# Side-chain edits in a nanobody designed against PHLPP2

An arginine, with its long hydrocarbon stem and charged tip, projects from a helix of human PH domain leucine-rich repeat-containing protein phosphatase 2 (PHLPP2). The site around it combines aliphatic and polar helical residues with a tyrosine, a proline and a lysine in loops.

Target sequence: SHGLAEMAGQRNKLCVSALAMDSFAEGVGAVYGMFDGDRNEELPRLLQCTMADVLLEEVQQSTNDTVFMANTFLVSHRKLGMAGQKLGSSALLCYIRPDTADPASSFSLTVANVGTCQAVLCRGGKPVPLSKVFSLEQDPEEAQRVKDQKAIITEDNKVNGVTCCTRMLGCTYLYPWILPKPHISSTPLTIQDELLILGNKALWEHLSYTEAVNAVRHVQDPLAAAKKLCTLAQSYGCQDNVGAMVVYL

Starting nanobody (VHH) sequence: EVQLVESGGGLVKPGGSLRLSCAASGFTFSSYDMAWFRQAPGKEREFVSAIRSGGSTTYADSVKGRFTISRDNAKNSLYLQMNSLRAEDTAVYYCAADEYELYGTYWESYDVWGQGTLVTVSS

The predicted pose of the binder on its target:
Amino acid sequence: SHGLAEMAGQRNKLCVSALAMDSFAEGVGAVYGMFDGDRNEELPRLLQCTMADVLLEEVQQSTNDTVFMANTFLVSHRKLGMAGQKLGSSALLCYIRPDTADPASSFSLTVANVGTCQAVLCRGGKPVPLSKVFSLEQDPEEAQRVKDQKAIITEDNKVNGVTCCTRMLGCTYLYPWILPKPHISSTPLTIQDELLILGNKALWEHLSYTEAVNAVRHVQDPLAAAKKLCTLAQSYGCQDNVGAMVVYL
Amino acid sequence: EVQLVESGGGLVKPGGSLRLSCAASGFTFSSYDMAWFRQAPGKEREFVSAIRSGGSTTYADSVKGRFTISRDNAKNSLYLQMNSLRAEDTAVYYCAADEYELYGTYWESYDVWGQGTLVTVSS
Repeated sequence: SHGLAEMAGQRNKLCVSALAMDSFAEGVGAVYGMFDGDRNEELPRLLQCTMADVLLEEVQQSTNDTVFMANTFLVSHRKLGMAGQKLGSSALLCYIRPDTADPASSFSLTVANVGTCQAVLCRGGKPVPLSKVFSLEQDPEEAQRVKDQKAIITEDNKVNGVTCCTRMLGCTYLYPWILPKPHISSTPLTIQDELLILGNKALWEHLSYTEAVNAVRHVQDPLAAAKKLCTLAQSYGCQDNVGAMVVYL
Repeated sequence: EVQLVESGGGLVKPGGSLRLSCAASGFTFSSYDMAWFRQAPGKEREFVSAIRSGGSTTYADSVKGRFTISRDNAKNSLYLQMNSLRAEDTAVYYCAADEYELYGTYWESYDVWGQGTLVTVSS
């Protein structure tokens, strides 16, 4: 089961969207996603509407988690077409399926992301980050890659004055500086794994991973948990779009 | 430390031939999928050919039968033999590498790139 909260904050648009299917691929698995277009609502909505179908097709072509998750992101990136030429979106996708490759576990979780939305797993009461922050500020290797590709890093720490995010779906006019290839991680799930939190950049700018896990760990209703995370971020000064999803495992 | 360096570009008349080379360093070459892309002025980067780590090859329709991709894992080198060149083949040719087999015709899937070598086909 899951709960989702998305709040516009002080902005007049909601440019964060989410995808949640507790029963996916004929009930065999589950998929959860979060998308953040920063100042555009168009791309998050397109990804929300299409990315699960792309994943469904890709899991039929390969059993390798890295392959089908990477292809899901790249096909989704291409399907944006003209809408993705100058607009971009962070994308985070979490896929839970029966783990046929590890007989010690009945389920596995694969997380893929571009951008600044993050997934955090609560394992034995402690946060386990499962995604990578693709920003100039927080990822020195990405910053170096972008500089090596001769991008201009402006005074406000943005690639060509446009974005601090080094990977996203869309923004094809900024290739090769901005890449759609995701970070991918997989882990088998055990009884130690209590819940999964998905959040956009605004959430994680205001809550530590530990604080988020502690805030929701004993909340019974996942919708109440998601609302609590967003409300906490707002009480700490968040004025931007904030989204949180809590998935009970 | 990861590098791809292309060479072999130049000026050639229509109908002529060129052989491009790409020297790789800083990664386990034999385990990577390799590709050639090209970009003409004012146009988007276009897939030319790919060769997987296992040796299977893929070609864009526009170059099938004229271009041949090959690799030499002992020399960490990728090659593109270009025959029957046409004016529309004029472009900067790029060598690219990726550790995962993805949709190999999408230029966005490749993390490692060379600086390019110019091929000009003109009378």

All structures and changes in binding described here come from computation, not experiment. Each trial edits the working design, meaning the best design so far. The starting nanobody has no reliably modelled position on the target.

## 1. Phe27Arg, Trp107Ala and Val112Tyr

With Phe27Arg in the binder's CDR1 and Trp107Ala and Val112Tyr in its CDR3, predicted binding is unchanged and remains poor. The edits add a positive charge, remove two aromatic side chains and introduce another. Neither version docks convincingly, so there are no contacts to compare, and the starting design is retained.

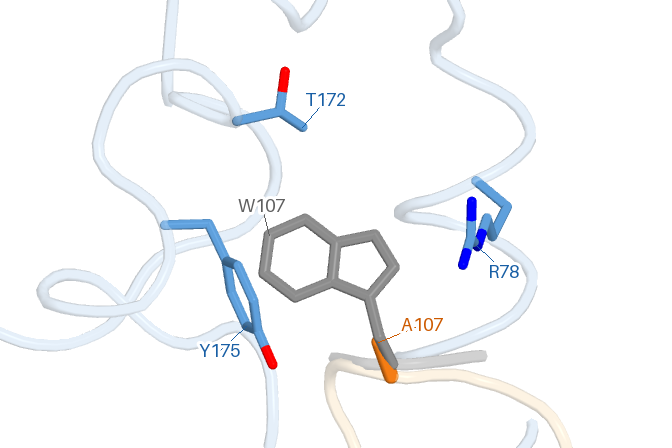
Trp107Ala is shown with the old side chain in gray, the new one in orange, and target residues Arg78, Thr172 and Tyr175 in blue. In every panel, a dashed line is a polar contact in that particular model; a bond that most other predictions lack is treated as absent in the text.

## 2. Trp107Phe

Trp107Phe is predicted to be neutral. A smaller ring without the indole nitrogen leaves the nanobody's placement as uncertain as before, and the edit is dropped.

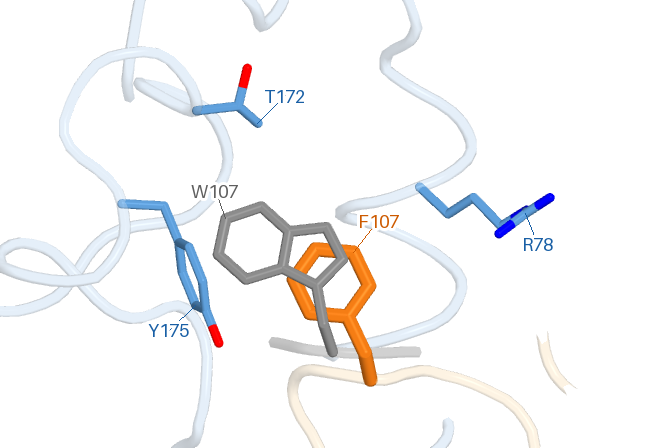
Trp107Phe is shown with target residues Arg78, Thr172 and Tyr175.

## 3. Trp107Ala and Val112Tyr

Pairing Trp107Ala with Val112Tyr leaves predicted binding equally poor. No dependable complex emerges even with the binder's Phe27 intact, so Phe27Arg alone does not explain the first result. Neither edit is kept.

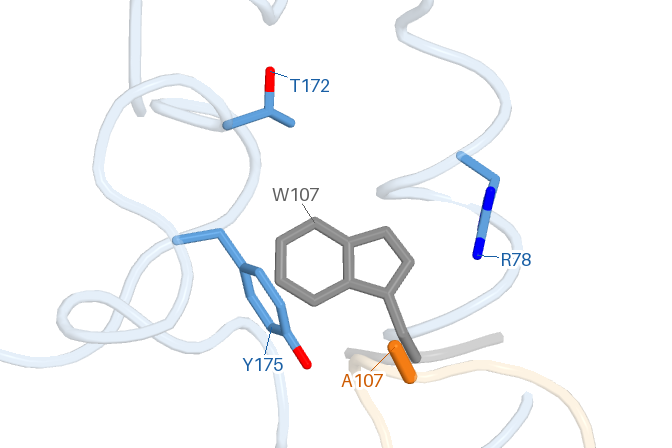
Trp107Ala appears alongside target residues Arg78, Thr172 and Tyr175.

## 4. Met34Ala and Trp107Ala

Met34Ala in CDR1 and Trp107Ala in CDR3 together give a large predicted gain. The nanobody now takes a well-defined position, in which its Ala107 grazes target Arg78 and Tyr175 and its Ala34 makes no lasting target contact.

Position 34 usually points into the nanobody core, so a smaller residue may change how the loops sit, while removing the tryptophan may let CDR3 approach the target. Both explanations are inferences, and neither edit is tested alone. Both enter the working design.

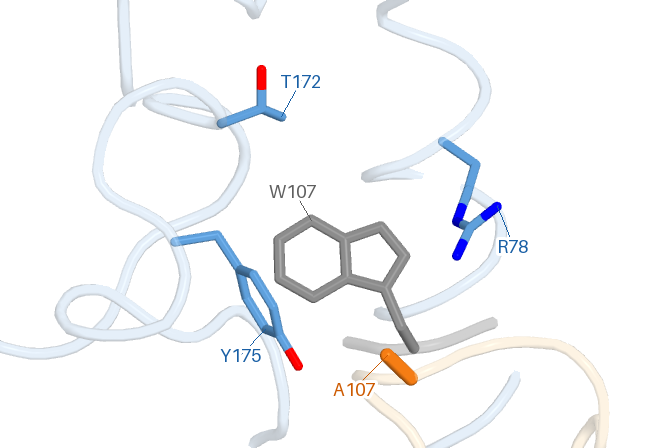
The close-up shows Trp107Ala and target residues Arg78, Thr172 and Tyr175.

## 5. Ala34Met and Asp111Gln

The variant carrying Ala34Met and Asp111Gln is predicted to bind far more weakly. In the working design, Asp111 of CDR3 rests against target Lys181 and forms a salt bridge with it; after the edits, the complex is no longer well defined. Uncharged glutamine cannot replace that ion pair, but the restored methionine could also account for the loss. Both edits are discarded.

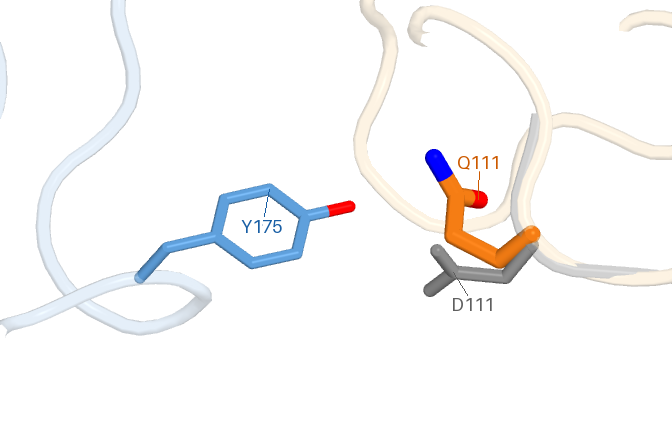
Asp111Gln is shown with target Tyr175, with the old binder superimposed on the new pose.

## 6. Ala34Met and Ala107Met

Combining Ala34Met with Ala107Met produces a large predicted loss. The light contact of Ala107 with target Arg78 and Tyr175 gives way to an uncertain placement of the whole nanobody. A long side chain at 107 may crowd those residues. However, every design so far containing Met34 lacks a reliable pose, which suggests an indirect role for that position. The working design keeps both alanines.

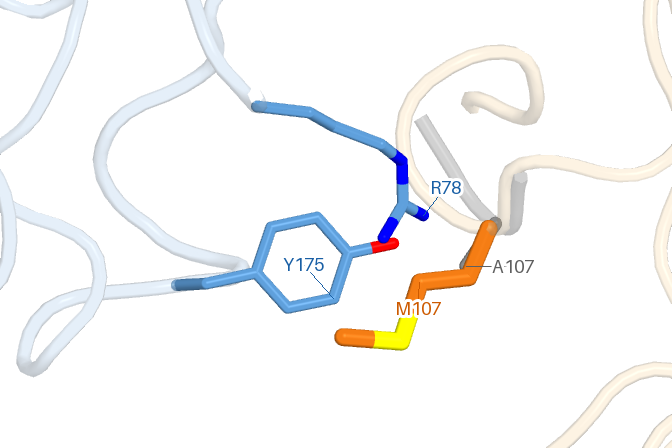
Ala107Met is drawn with target residues Arg78 and Tyr175.

## 7. Thr58Tyr and Val112Tyr

Thr58Tyr in CDR2 and Val112Tyr in CDR3 are together predicted to be slightly deleterious. Neither position engages the target consistently, whether it holds a small branched residue or an aromatic ring. The contacts do not explain the decline, and the pair is set aside.

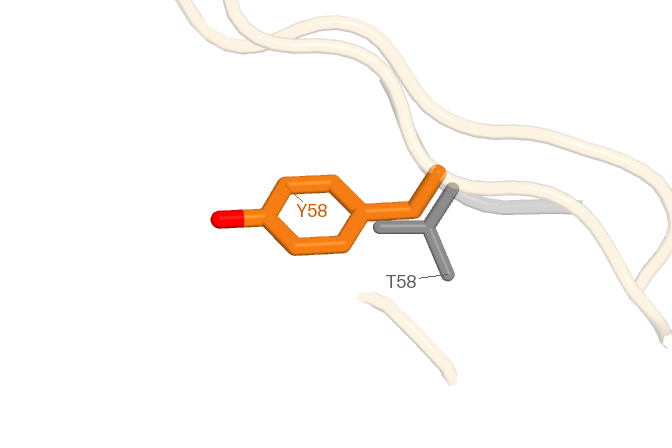
Thr58Tyr is shown, with no target residue near enough to draw.

## 8. Gly104Asp and Tyr106Phe

With Gly104Asp and Tyr106Phe, both in CDR3, predicted binding is slightly improved. Phe106 lies against target Leu74 and Arg78, as the tyrosine does, while position 104 has no stable target contact in either form.

A ring without a hydroxyl may better suit the leucine and the arginine's nonpolar stem, and replacing glycine may stiffen the loop. The contacts cannot distinguish these possibilities. Both edits are carried forward.

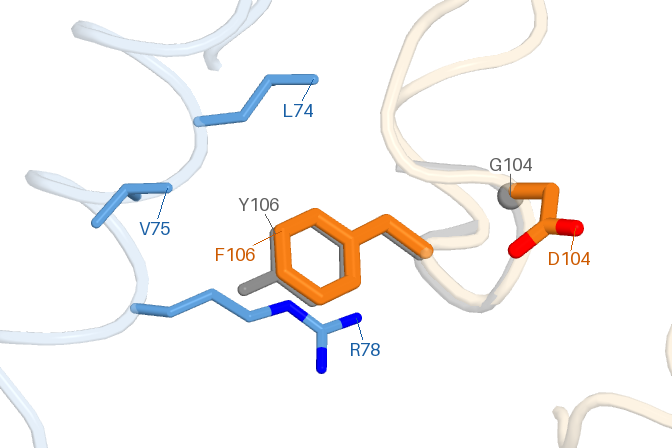
Tyr106Phe and Gly104Asp are shown with target residues Leu74, Val75 and Arg78.

## 9. Glu101Ser

Glu101Ser in CDR3 causes a large predicted loss. Glu101 only brushes target Val67 and Asn71, yet with serine the nanobody can no longer be placed reliably. Such marginal contact does not explain the size of the effect; the glutamate's charge or length may instead support the loop's conformation. Glu101 stays.

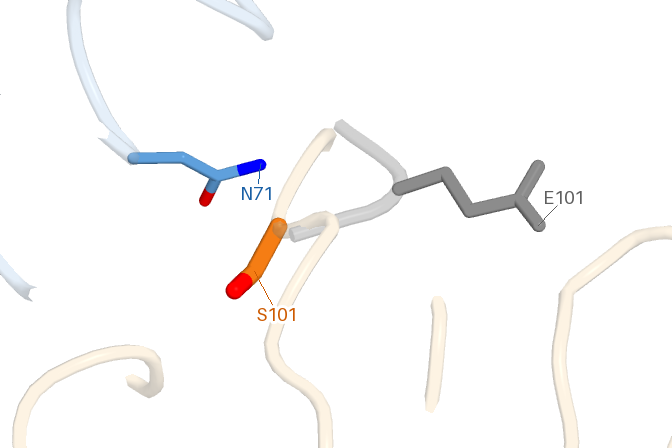
Glu101Ser is shown with target Asn71.

## 10. Ser56Asp

Ser56Asp in CDR2 is predicted to be neutral. Neither the hydroxyl nor the carboxylate finds a steady partner on the target. Elsewhere, the binder's framework Arg45 and its Ala107 settle against target Tyr175 without evident benefit. The edit is not adopted in this trial.

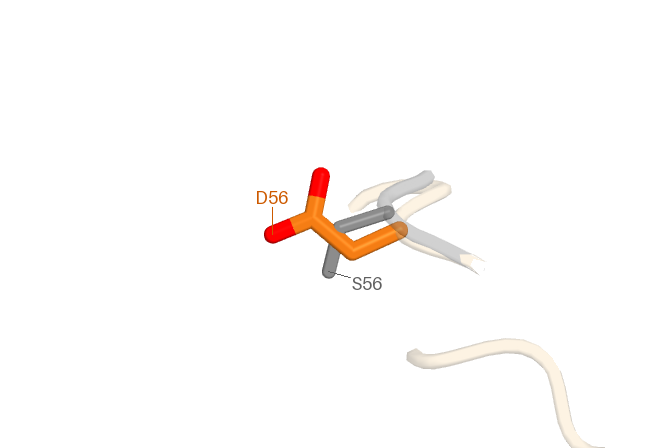
Ser56Asp is shown, with no target residue within drawing range.

## 11. Thr57Glu

After Thr57Glu, also in CDR2, predicted binding is essentially unchanged. The longer, acidic side chain, like the threonine, makes no persistent target contact. Binder Arg45 again meets target Tyr175, and the working design stays as it is.

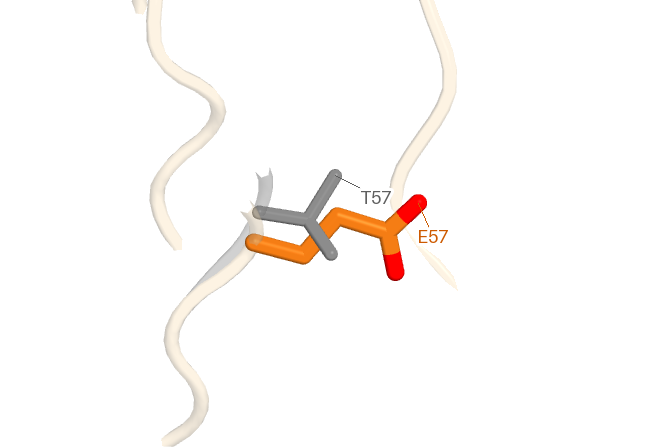
Thr57Glu appears without target residues, as none is close enough.

## 12. Ser56Asp and Thr57Glu

Applied together, Ser56Asp and Thr57Glu yield no appreciable predicted gain or loss. Neither position holds a target contact before or after, which suggests that this stretch of CDR2 tolerates negative charge because it lies outside the interface. The pair is not kept.

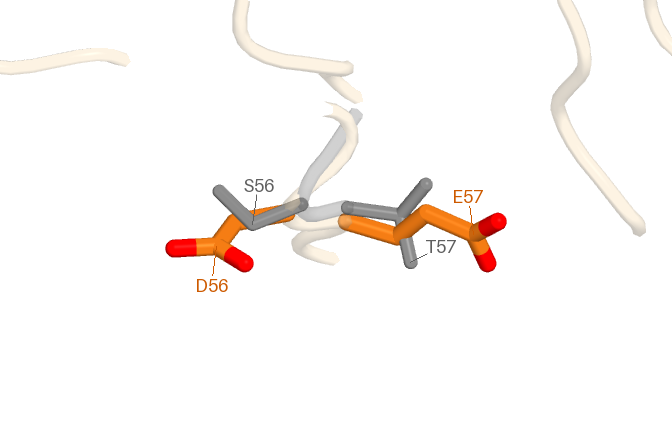
Ser56Asp and Thr57Glu are shown, with the target too distant to draw.

## 13. Ser56Asp and Ser109Ala

A nanobody with Ser56Asp in CDR2 and Ser109Ala in CDR3 is predicted to bind slightly more tightly. Residue 109 hydrogen-bonds to target Lys181 through its backbone, so the bond survives removal of the hydroxyl. Asp56 still has no regular partner, while binder Glu108 gains packing against target His77.

Because Ser56Asp alone is neutral on the same background, the gain probably depends on Ser109Ala, perhaps through a small adjustment of the loop. Both edits join the working design.

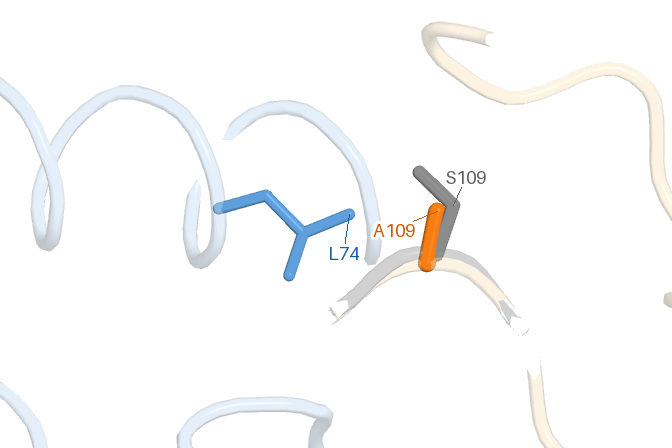
Ser109Ala is drawn with target Leu74.

## 14. Thr57Glu

On the updated working design, Thr57Glu is predicted to be neutral. Position 57 again forms no sustained contact with the target, and threonine is retained.

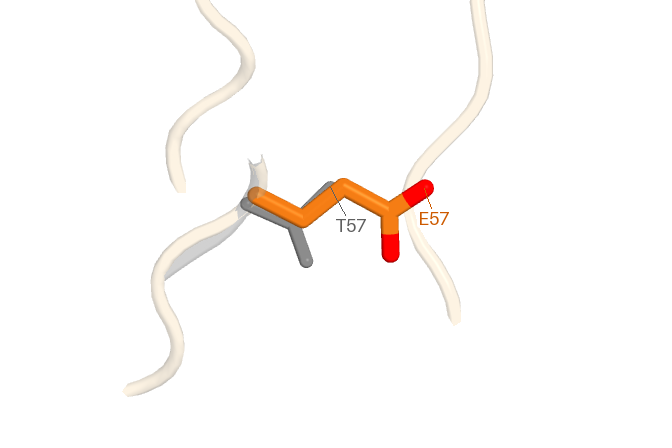
The close-up shows Thr57Glu, with no target residue close enough to include.

## 15. Tyr103His and Glu108Asp

With the CDR3 edits Tyr103His and Glu108Asp, predicted binding is reduced. His103 preserves the tyrosine's hydrogen bond to target Glu58, along with its backbone hydrogen bond and packing with Asn71, but no longer packs against Glu58 or Val75. Asp108 keeps the salt bridge to target Arg78 and the contacts with Tyr175 and Pro180, but loses His77.

Both smaller residues thus retain the polar bonds while giving up packing, a plausible cause of the loss that cannot be assigned to either edit alone. A new contact between binder Arg45 and target Tyr175 does not compensate, and both edits are rejected.

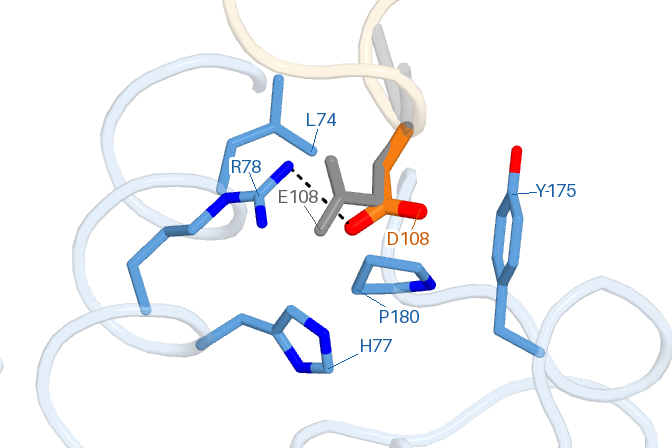
Glu108Asp is shown with target residues Leu74, His77, Arg78, Tyr175 and Pro180.

## The final design and the preferences of the site

The best design overall comes from trial 13 and carries Met34Ala, Ser56Asp, Gly104Asp, Tyr106Phe, Trp107Ala and Ser109Ala. It shows a large predicted gain over the start, and its interface is modelled with confidence.

Final sequence: EVQLVESGGGLVKPGGSLRLSCAASGFTFSSYDAAWFRQAPGKEREFVSAIRSGGDTTYADSVKGRFTISRDNAKNSLYLQMNSLRAEDTAVYYCAADEYELYDTFAEAYDVWGQGTLVTVSS

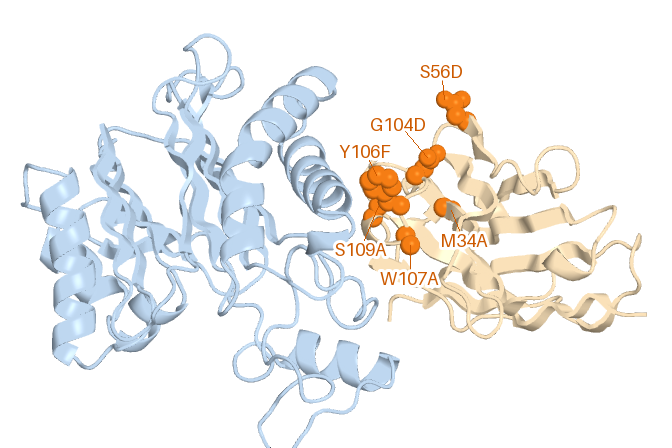
The final complex is shown with the target in pale blue, the binder in pale orange, and side chains that differ from the start as orange spheres.

The predictions favor a binder whose CDR3 covers the target's helical surface with large aromatic and aliphatic side chains. Binder Tyr100 rests on target Thr66 and Val67, Leu102 on Val67, Ala70 and Asn71, and Phe106 on Leu74, Val75 and Arg78. Binder Tyr103 reaches target Val75 while hydrogen-bonding to Glu58 and, through the backbone, to Asn71.

The site's basic residues are matched by acidic partners. Binder Glu108 pairs with target Arg78 and lies against His77, Tyr175 and Pro180. Binder Asp98 and Asp111 form salt bridges with target Lys181, which also bonds to the backbone of binder Ala109.

The predictions further favor alanines at binder positions 34 and 107, taken together, and glutamate at 101, although these residues touch the target lightly at most. Added negative charge at 56 and 57 makes little difference by itself. The computed outcomes argue against serine at 101, combinations that restore Met34, shortening residues 103 and 108 together and, more mildly, paired tyrosines at 58 and 112.